# Designing a minibinder against SsrA-binding protein

The target was SsrA-binding protein from a Chloroflexota bacterium, a partner of tmRNA in the rescue of stalled ribosomes.

Target sequence: MTFARNRKAYYDYEILDKFEAGIVLNGPEIKSIRNSNLSIAESRVLVNKGEAWLVGCHVAEYKFDSNTEAYDPIRDRKLLLHKKQIEKLSGARTQKGLTIVPLSVYMKRNFIKIEIALARGKKKYDKRASIKEKDSNRSISRVLKSKNK

The site combined hydrophobic side chains on strands and loops with a number of charged and polar ones. The binder, a helical protein of 79 residues, met it mainly through its second and third helices.

Starting binder sequence: SEEEYEELDEETLLYLANFAEQLVEILEEDGPSEEEIKRMAEVFKKAFTKKERQQIIKEIETYADSEDETVKIFIKYLQ

Folding the sequences together gives this model.
């Protein structure tokens, strides 16, 4: 069961690699996410000193909770990843035009997971690069057909 | 039976159990430093209530092979 998708990510970015992570959540957030009351489209993943953080992810306050204390719907949330995965993300981030974006939040075996991606921005184009990309894509398609022969 | 209102609900218990399983995998495989463990525990103390942290500790003790030093240090800082 998927609770949120970043559908525009595939239109805005070339997806280079994908990673599955846990998210450190509190009780109200768990309930809101299970009701699909979250938004990930404007969020990013930041990596610093061996830590990965989901930033800008909005999780609506769970209205059936009796706790009316201060709730921060946009708090930074730590991701659970292995050190090797974080190192790969950190190393790749030094490349021009790369960012880390969430793709989806879903349930896996009764707990909430997030798929994140190392992505290259497509919108970092000018008119000339855009025209060349169209021609390049046609050439790649023809090459692939030739190899299948 | 009125005190049972304060028990963690089933959705939260399931989340914490699976969270703890993933956490143990990371602790045992990655072998984080004591400083990294302390930072992680500080994050968890802000995110989880005392009841939730007690439940996480119980779950960790189920999945971890008990005498792992990294796991022991983490439990100590998480309380």
């Amino acid at each position: 069961m998927t609770f949120a998708r970043n559908r525009k990510a595939y239109y805005d970015y070339e997806i280079l690699d994908k990673f599955e992570a846990g998210i450190v959540l509190n009780g109200p957030e768990i309930k809101s996410i299970r009701n699909s009351n979250l938004s990930i489209a404007e969020s990013r993943v930041l990596v610093n000193k061996g830590e990965a953080w989901l930033v800008g992810c909005h999780v609506a306050e769970y209205k059936f909770d009796s706790n009316t204390e201060a709730y921060d719907p946009i708090r930074d949330r730590k991701l659970l990843l292995h050190k090797k995965q974080i190192e790969k993300l950190s190393g790749a981030r030094t490349q021009k035009g790369l960012t880390i974006v969430p793709l989806s939040v879903y349930m896996k075996r009764n707990f909430i997971k997030i798929e994140i991606a190392l992505a290259r921005g497509k919108k970092k184009y000018d008119k000339r690069a855009s025209i060349k990309e169209k021609d390049s894509n046609r050439s790649i398609s023809r090459v692939l057909k030739s190899k299948n022969k | 039976s009125e005190e049972e209102y304060e028990e963690l609900d089933e959705e939260t218990l399931l989340y914490l159990a699976n969270f703890a399983e993933q956490l143990v995998e990371i602790l045992e495989e990655d072998g984080p430093s004591e400083e990294e463990i302390k930072r992680m525990a500080e994050v968890f103390k802000k995110a989880f209530t005392k009841k939730e942290r007690q439940q996480i500790i119980k779950e960790i003790e189920t999945y971890a092979d008990s005498e792992d030093e990294t796991v022991k240090i983490f439990i100590k800082y998480l309380q």

All structures and outcomes described here were computed, and none came from an experiment. Each trial made one mutation in the best design so far and was compared with that design.

## 1. Glu52 to Lys

Binder Glu52, in helix 4, only grazed target Gly27. With lysine there, predicted affinity fell sharply, and the mutation was dropped. The model could not place the variant with confidence. Such a faint contact did not explain the loss, although reversing a charge near a target rich in basic residues may have contributed.

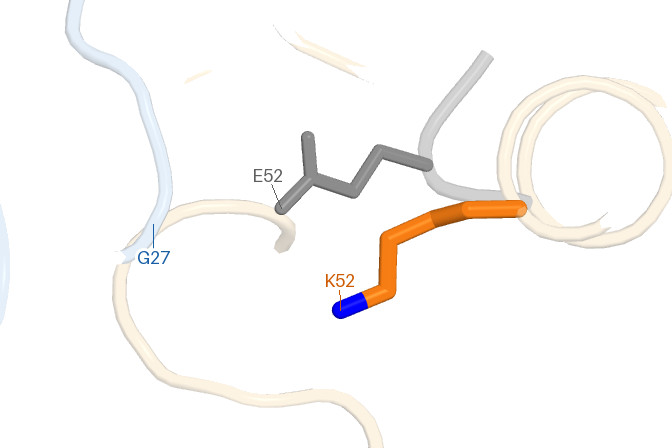
Glu52 to Lys near target Gly27, overlaid on the earlier pose, with the old side chain in gray, the new one in orange and target residues in blue. Each close-up shows one of several predicted models, with close polar atoms joined by dashes; only those that persist from model to model count as bonds in the text.

## 2. Asp30 to Thr

In helix 2, binder Asp30 lay against target His82 and Lys83, hydrogen bonding to His82 and to the backbone of Lys83. The threonine variant was predicted to bind far worse and was discarded. It had no reliable pose. Threonine is neutral and branched, and probably could not reproduce the hydrogen bond geometry of the aspartate carboxylate.

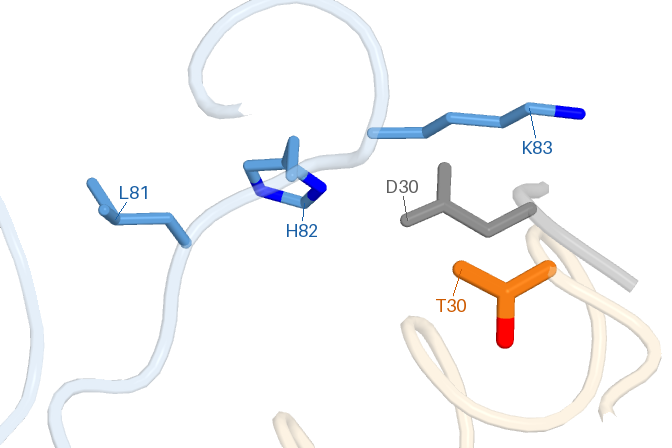
Asp30 to Thr beside target Leu81, His82 and Lys83.

## 3. Ile26 to Ser

Binder Ile26, a turn earlier in helix 2, rested on target Leu80, Leu81 and His82. Serine made binding much less likely, by the model, so isoleucine stayed. No convincing arrangement of the complex emerged. A small polar side chain would presumably have left this largely hydrophobic patch uncovered.

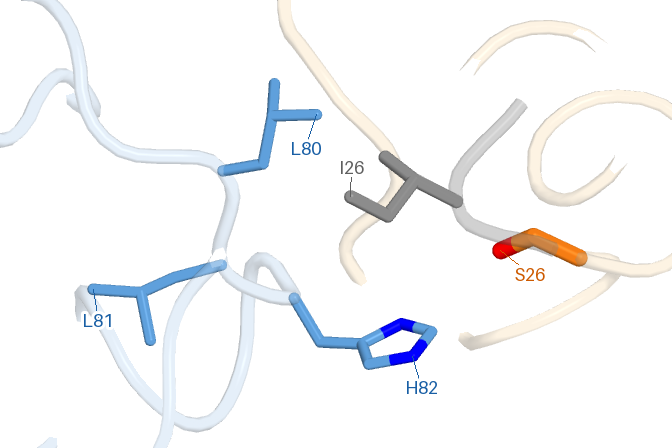
Ile26 to Ser, superimposed on the earlier pose, with target Leu80, Leu81 and His82.

## 4. Arg39 to Glu

From helix 3, binder Arg39 lay against target Glu51 and formed a salt bridge with it. Computed binding went down with glutamate, which was not kept. The new residue hardly reached Glu51, and hydrogen bonds from binder Asn18 and Gln22 to the backbone of target Arg109 and Leu80, respectively, disappeared. Repulsion between the neighboring carboxylates was a plausible cause.

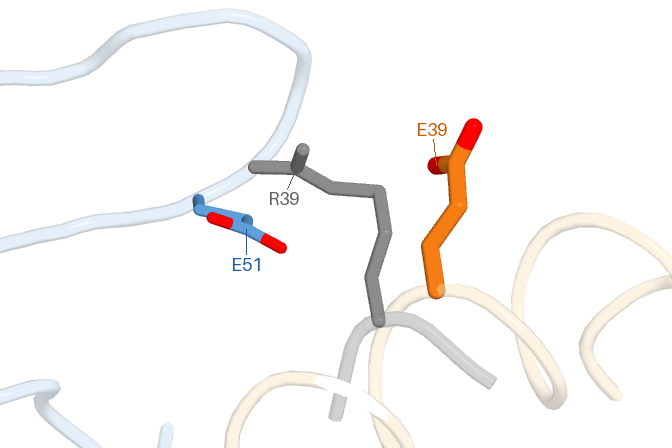
Arg39 to Glu opposite target Glu51.

## 5. Thr12 to Val

Binder Thr12, early in helix 2, had no lasting contact with the target. Predicted affinity rose with valine, and this variant became the best design so far.

Val12 packed against target Gly27 and Lys31, and binder Asp9 and Glu11 also settled against Lys31. Farther along the helix, Gln22 lost its hydrogen bond to the backbone of target Leu80, and Ile26 lost contact with target Leu81. Valine resembles threonine with a methyl in place of the hydroxyl, which probably suited the glycine surface and the hydrocarbon stem of the lysine.

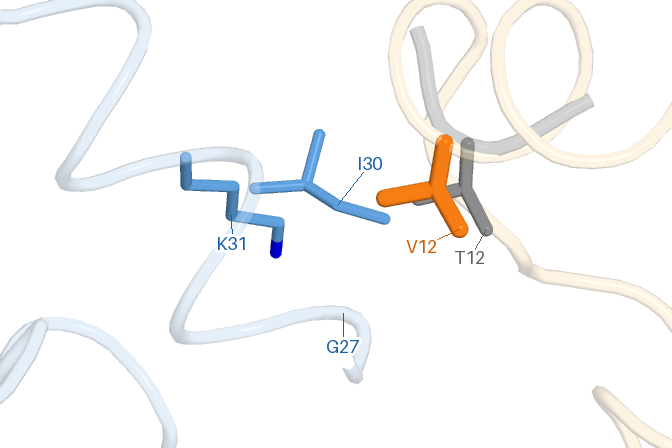
Thr12 to Val next to target Gly27, Ile30 and Lys31.

## 6. Arg39 to Asn

This mutation replaced the binder's salt bridge partner for target Glu51 with a short, neutral amide. Computed binding was essentially unchanged, and the best design so far kept arginine. Asn39 made only marginal contact with Glu51. The salt bridge therefore seemed dispensable, suggesting that the loss with glutamate owed more to the added negative charge.

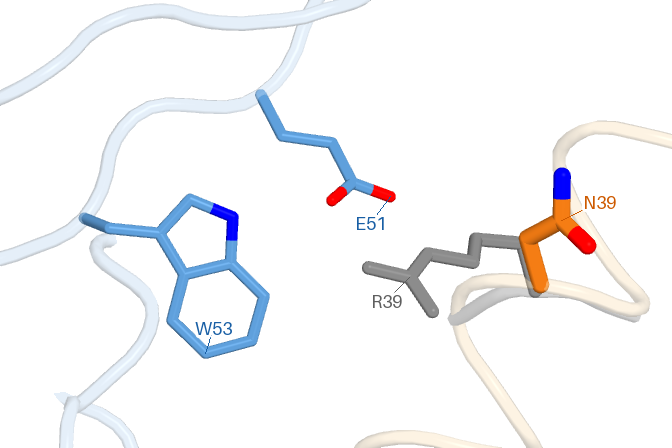
Arg39 to Asn with target Glu51 and Trp53.

## 7. Asp30 to Arg

Arginine replaced the binder aspartate that hydrogen bonded to target His82 and the Lys83 backbone. The mutation was predicted to destabilize the complex severely and was rejected. The variant's position on the target was uncertain. A long, positive hydrogen bond donor was probably a poor substitute for a compact acceptor, particularly beside a lysine.

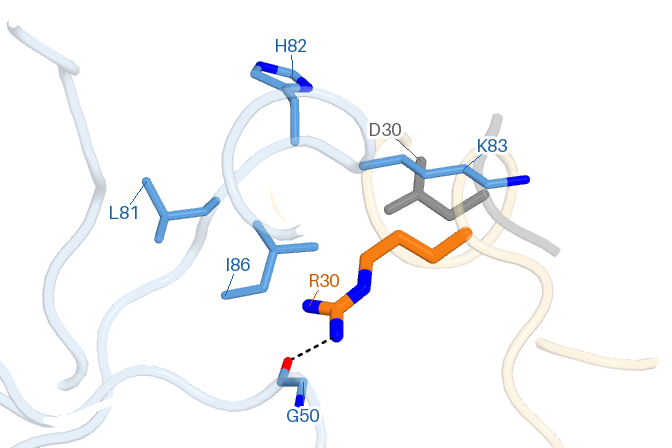
Asp30 to Arg among target Gly50, Leu81, His82, Lys83 and Ile86.

## 8. Glu52 to Asn

In the design carrying Val12, binder Glu52 hydrogen bonded to the backbone of target Gly27. Asparagine brought a large fall in predicted affinity and was not adopted.

Asn52 held no persistent contact with the target. Binder Tyr15 also lost its hydrogen bond to the target Leu25 backbone, while binder Glu11 and Arg39 stopped packing against target Lys31 and Glu51, respectively. Taken with the lysine result, this suggested that the position needed glutamate's negative charge, perhaps along with its reach.

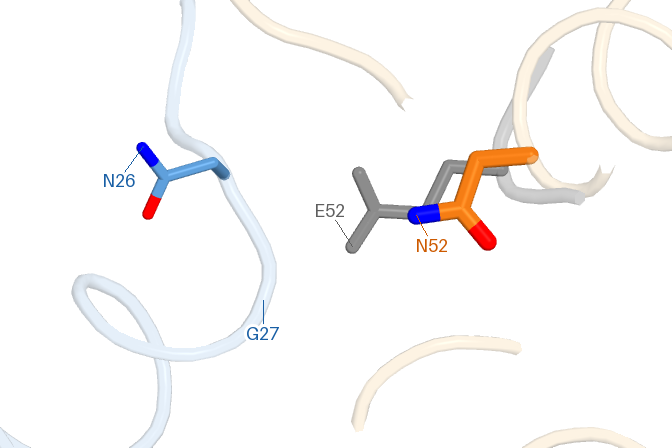
Glu52 to Asn near target Asn26 and Gly27.

## 9. Arg39 to Tyr

An aromatic ring took the place of binder Arg39, which packed and paired with target Glu51. The variant was predicted to bind worse and was set aside. Tyr39 still lay against Glu51, without a salt bridge. Binder Phe44 gained contact with target Lys78, while binder Tyr15 lost contact with target Phe111. Since asparagine had been tolerated, the rigid bulk of the ring was a likelier cause than the missing charge.

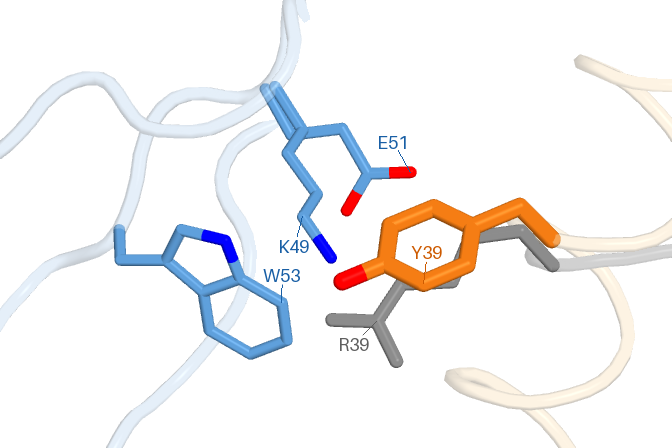
Arg39 to Tyr alongside target Lys49, Glu51 and Trp53.

## 10. Tyr15 to Leu

Binder Tyr15, in helix 2, hydrogen bonded to the backbone of target Ile23 and Leu25 and packed against Leu25, Ile30, Phe111 and Ile112. Computed binding dropped steeply with leucine, so tyrosine was retained.

Leu15 still touched Ile30, Phe111 and Ile112, but lost Leu25 and the hydrogen bonds. Binder Met40 gained contact with target Lys78, but Glu11 and Arg39 lost packing, and Glu52 lost its bond to target Gly27. The pocket apparently needed a hydroxyl to reach its backbone as well as a hydrophobic body.

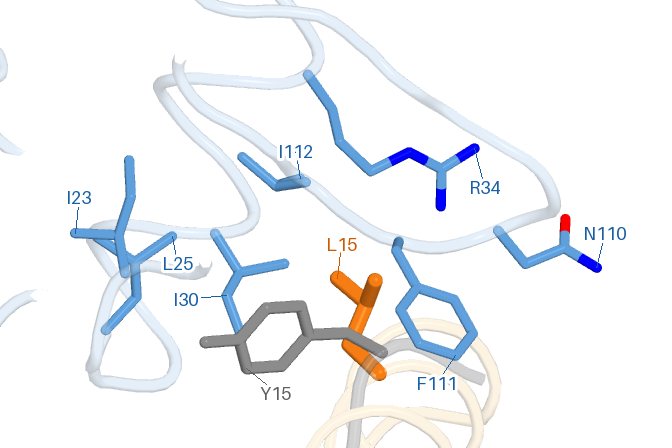
Tyr15 to Leu amid target Ile23, Leu25, Ile30, Arg34, Asn110, Phe111 and Ile112.

## 11. Glu36 to Met

Binder Glu36, in helix 3, formed a salt bridge with target Lys83. By the model, the methionine variant was far less likely to bind, and it went no further. It could not be positioned reliably on the target. Methionine has a similar length but no charge, so the loss of the ion pair was the probable cause.

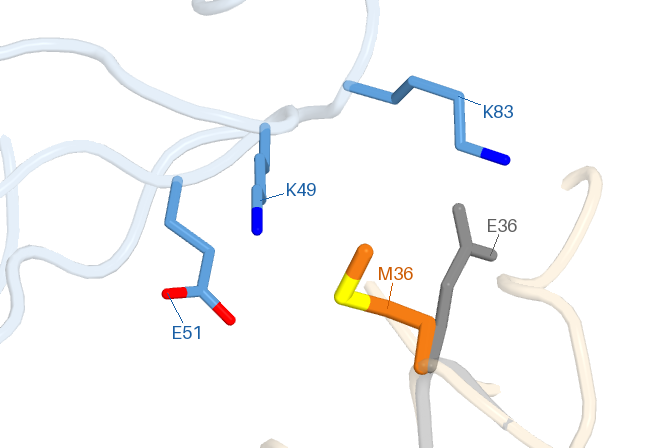
Glu36 to Met, laid over the earlier pose, with target Lys49, Glu51 and Lys83.

## 12. Gln22 to Met

In the middle of helix 2, binder Gln22 hydrogen bonded to target Lys113. Methionine was predicted to stabilize the complex greatly, and it joined Val12 in the best design so far.

Met22 gave up the hydrogen bond and packed against target Gly22, Leu80 and Phe111. Binder Leu14 and Ile26 regained contact with target Asn110 and Leu81, respectively. Covering this nonpolar surface with a flexible hydrophobic chain was probably worth more than a polar contact with a lysine.

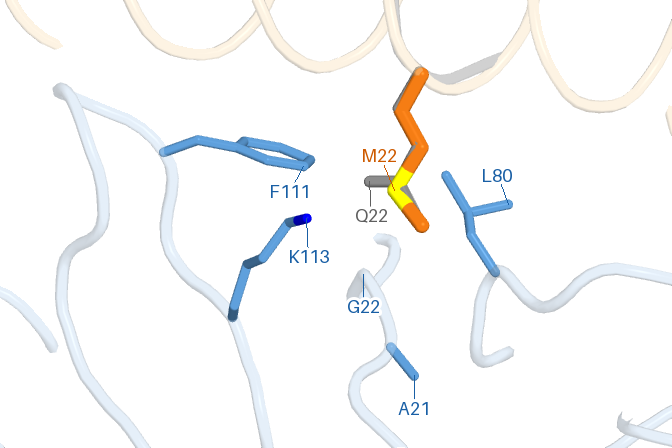
Gln22 to Met with target Ala21, Gly22, Leu80, Phe111 and Lys113.

## 13. Arg39 to Tyr

Tyrosine was tried in the design carrying Met22, where binder Arg39 still packed and formed a salt bridge with target Glu51. Predicted affinity fell, and arginine remained. The ring again rested on Glu51, this time with no contact changes elsewhere. That pointed to a poor local fit, though the contacts did not reveal its nature.

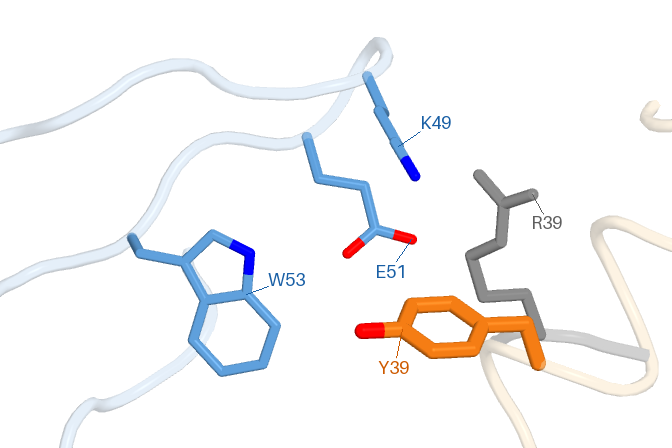
Arg39 to Tyr in the Met22 design, beside target Lys49, Glu51 and Trp53.

## 14. Ala47 to Tyr

Binder Ala47, in helix 3, lightly brushed target Val24 and Asn26. The tyrosine variant was predicted to bind much worse and was abandoned. Its ring lay against target Arg75 instead. There may have been too little room for a large side chain near Val24, but the contacts alone did not account for so large a loss.

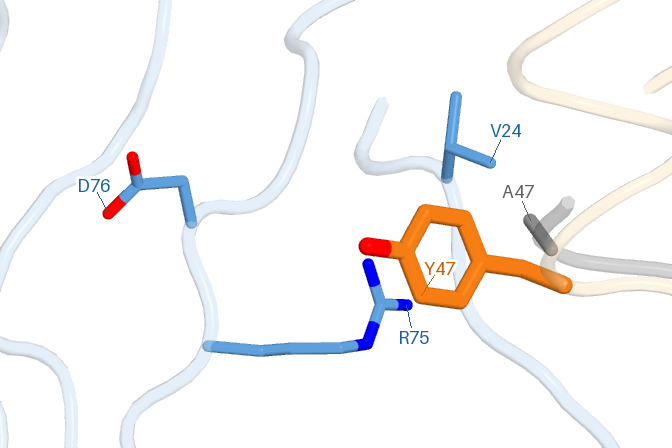
Ala47 to Tyr near target Val24, Arg75 and Asp76.

## 15. Asp30 to Glu

This mutation lengthened binder Asp30 while preserving the charge it presented to target His82 and Lys83. Computed binding went down sharply, and aspartate was kept.

Glu30 retained the packing and the hydrogen bond to the Lys83 backbone, but lost the bond to His82. Binder Ile26 also came away from target Leu80, Leu81 and His82. The extra methylene probably pushed this end of helix 2 off the surface. All the substitutions here suggested a need for a carboxylate at aspartate's particular length.

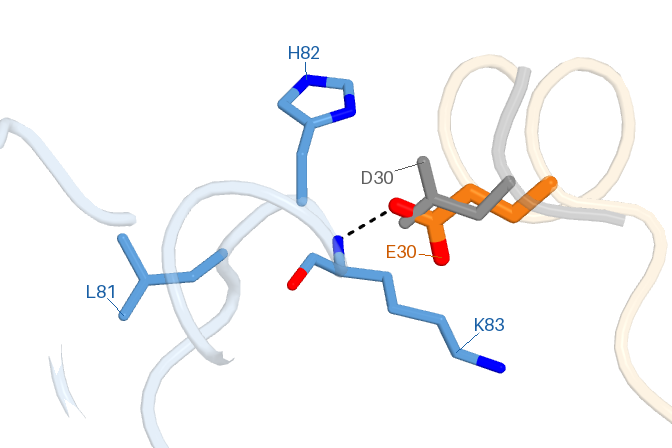
Asp30 to Glu with target Leu81, His82 and Lys83.

## 16. Phe19 to Met

Binder Phe19, in helix 2, sat against target Val24, Leu80 and Phe111. The methionine variant was predicted to bind better and became the best design so far.

Met19 kept Leu80 and Phe111 but left Val24. Binder Met40 now packed against target Lys78 and Leu80, and binder Phe48 reached target Leu25, although the salt bridge from binder Glu11 to target Arg34 was lost. The slimmer, more flexible side chain may have let neighboring parts of the binder settle closer.

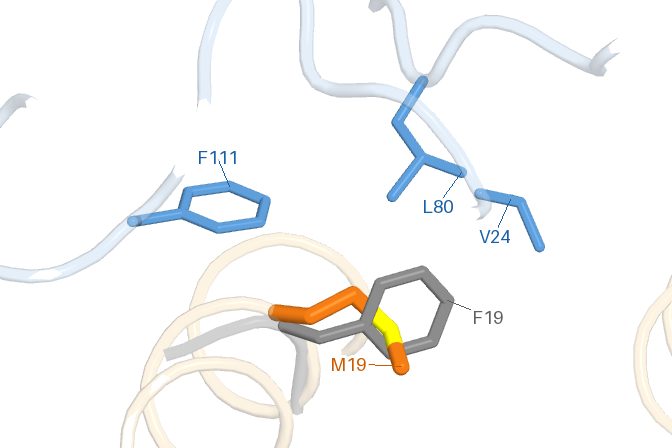
Phe19 to Met against target Val24, Leu80 and Phe111.

## 17. Asn18 to Ser

Binder Asn18, also in helix 2, hydrogen bonded to the backbone of target Arg109 and touched Phe111. Serine left predicted affinity about level and was not carried forward. It preserved both interactions, and binder Glu11 recovered its salt bridge with target Arg34. Either small hydrogen bond donor appeared to serve here.

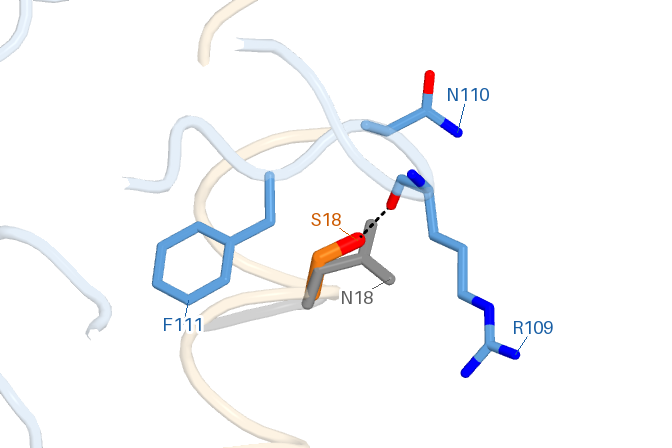
Asn18 to Ser beside target Arg109, Asn110 and Phe111.

## 18. Tyr15 to Leu

With Met19 and Met22 in place, binder Tyr15 still bonded to the backbone of target Ile23 and Leu25 and packed against Leu25, Ile30 and Phe111. Leucine was predicted to destabilize the complex greatly and was rejected.

Leu15 made no hydrogen bonds and lay against target Ile30, Arg34, Met107 and Ile112. Binder Met19 shifted from target Leu80 and Phe111 to Val24. Binder Asp9 stopped packing against target Lys31, while Glu11 paired with target Arg34. As before, tyrosine's backbone hydrogen bonds seemed to hold the helix in place in a way that packing alone could not.

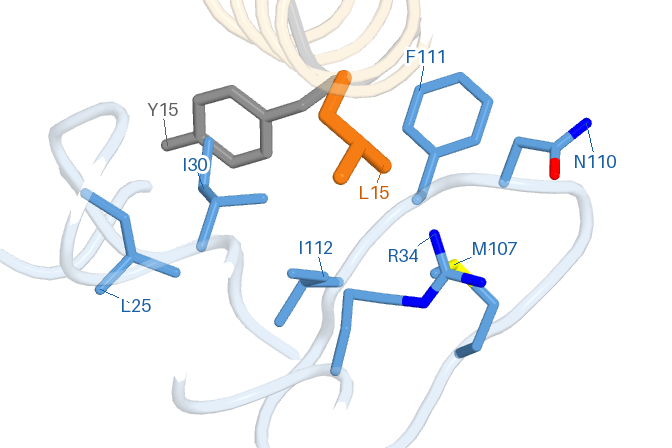
Tyr15 to Leu in the Met19 design, with target Leu25, Ile30, Arg34, Met107, Asn110, Phe111 and Ile112.

## The resulting design

The best design overall carried Thr12 to Val, Gln22 to Met and Phe19 to Met. It was predicted to bind far better than the starting design, with a confidently modelled interface.

Final binder sequence: SEEEYEELDEEVLLYLANMAEMLVEILEEDGPSEEEIKRMAEVFKKAFTKKERQQIIKEIETYADSEDETVKIFIKYLQ

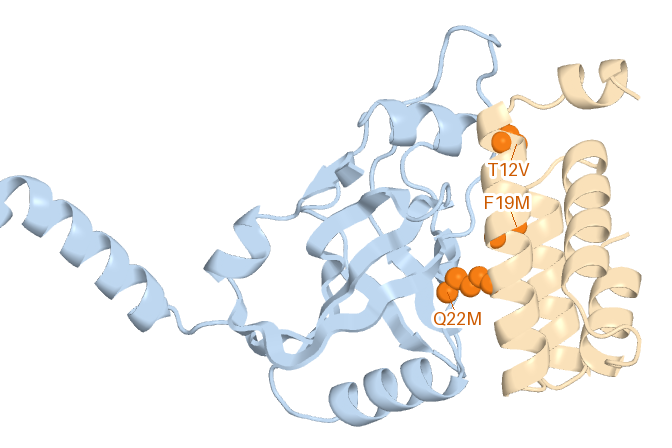
The final complex, with the target in pale blue, the binder in pale orange and side chains that differ from the start as orange spheres.

## What the predictions favored

The predictions favored a hydrophobic face on binder helix 2, with flexible methionines at 19 and 22 covering target Leu80 and Phe111, and Ile26 spanning target Leu80 to His82. Valine was preferred to threonine at binder position 12, although its packing was no longer a steady feature of the final interface.

Specific polar groups surrounded that face. Binder Tyr15 supplied a ring and a hydroxyl for the pocket at target Ile23 and Leu25, and Asp30 supplied a short carboxylate for target His82 and Lys83. Glutamate was favored at binder 36, opposite target Lys83, and at 52, near target Gly27. Binder position 18 accepted asparagine or serine, and 39 accepted arginine or asparagine.

The predictions argued against losing the tyrosine at binder position 15, putting a small polar residue at 26, lengthening or replacing Asp30, and removing the negative charge at 36 or 52. They also disfavored an acid at 39, facing target Glu51, and a bulky tyrosine at either 39 or 47.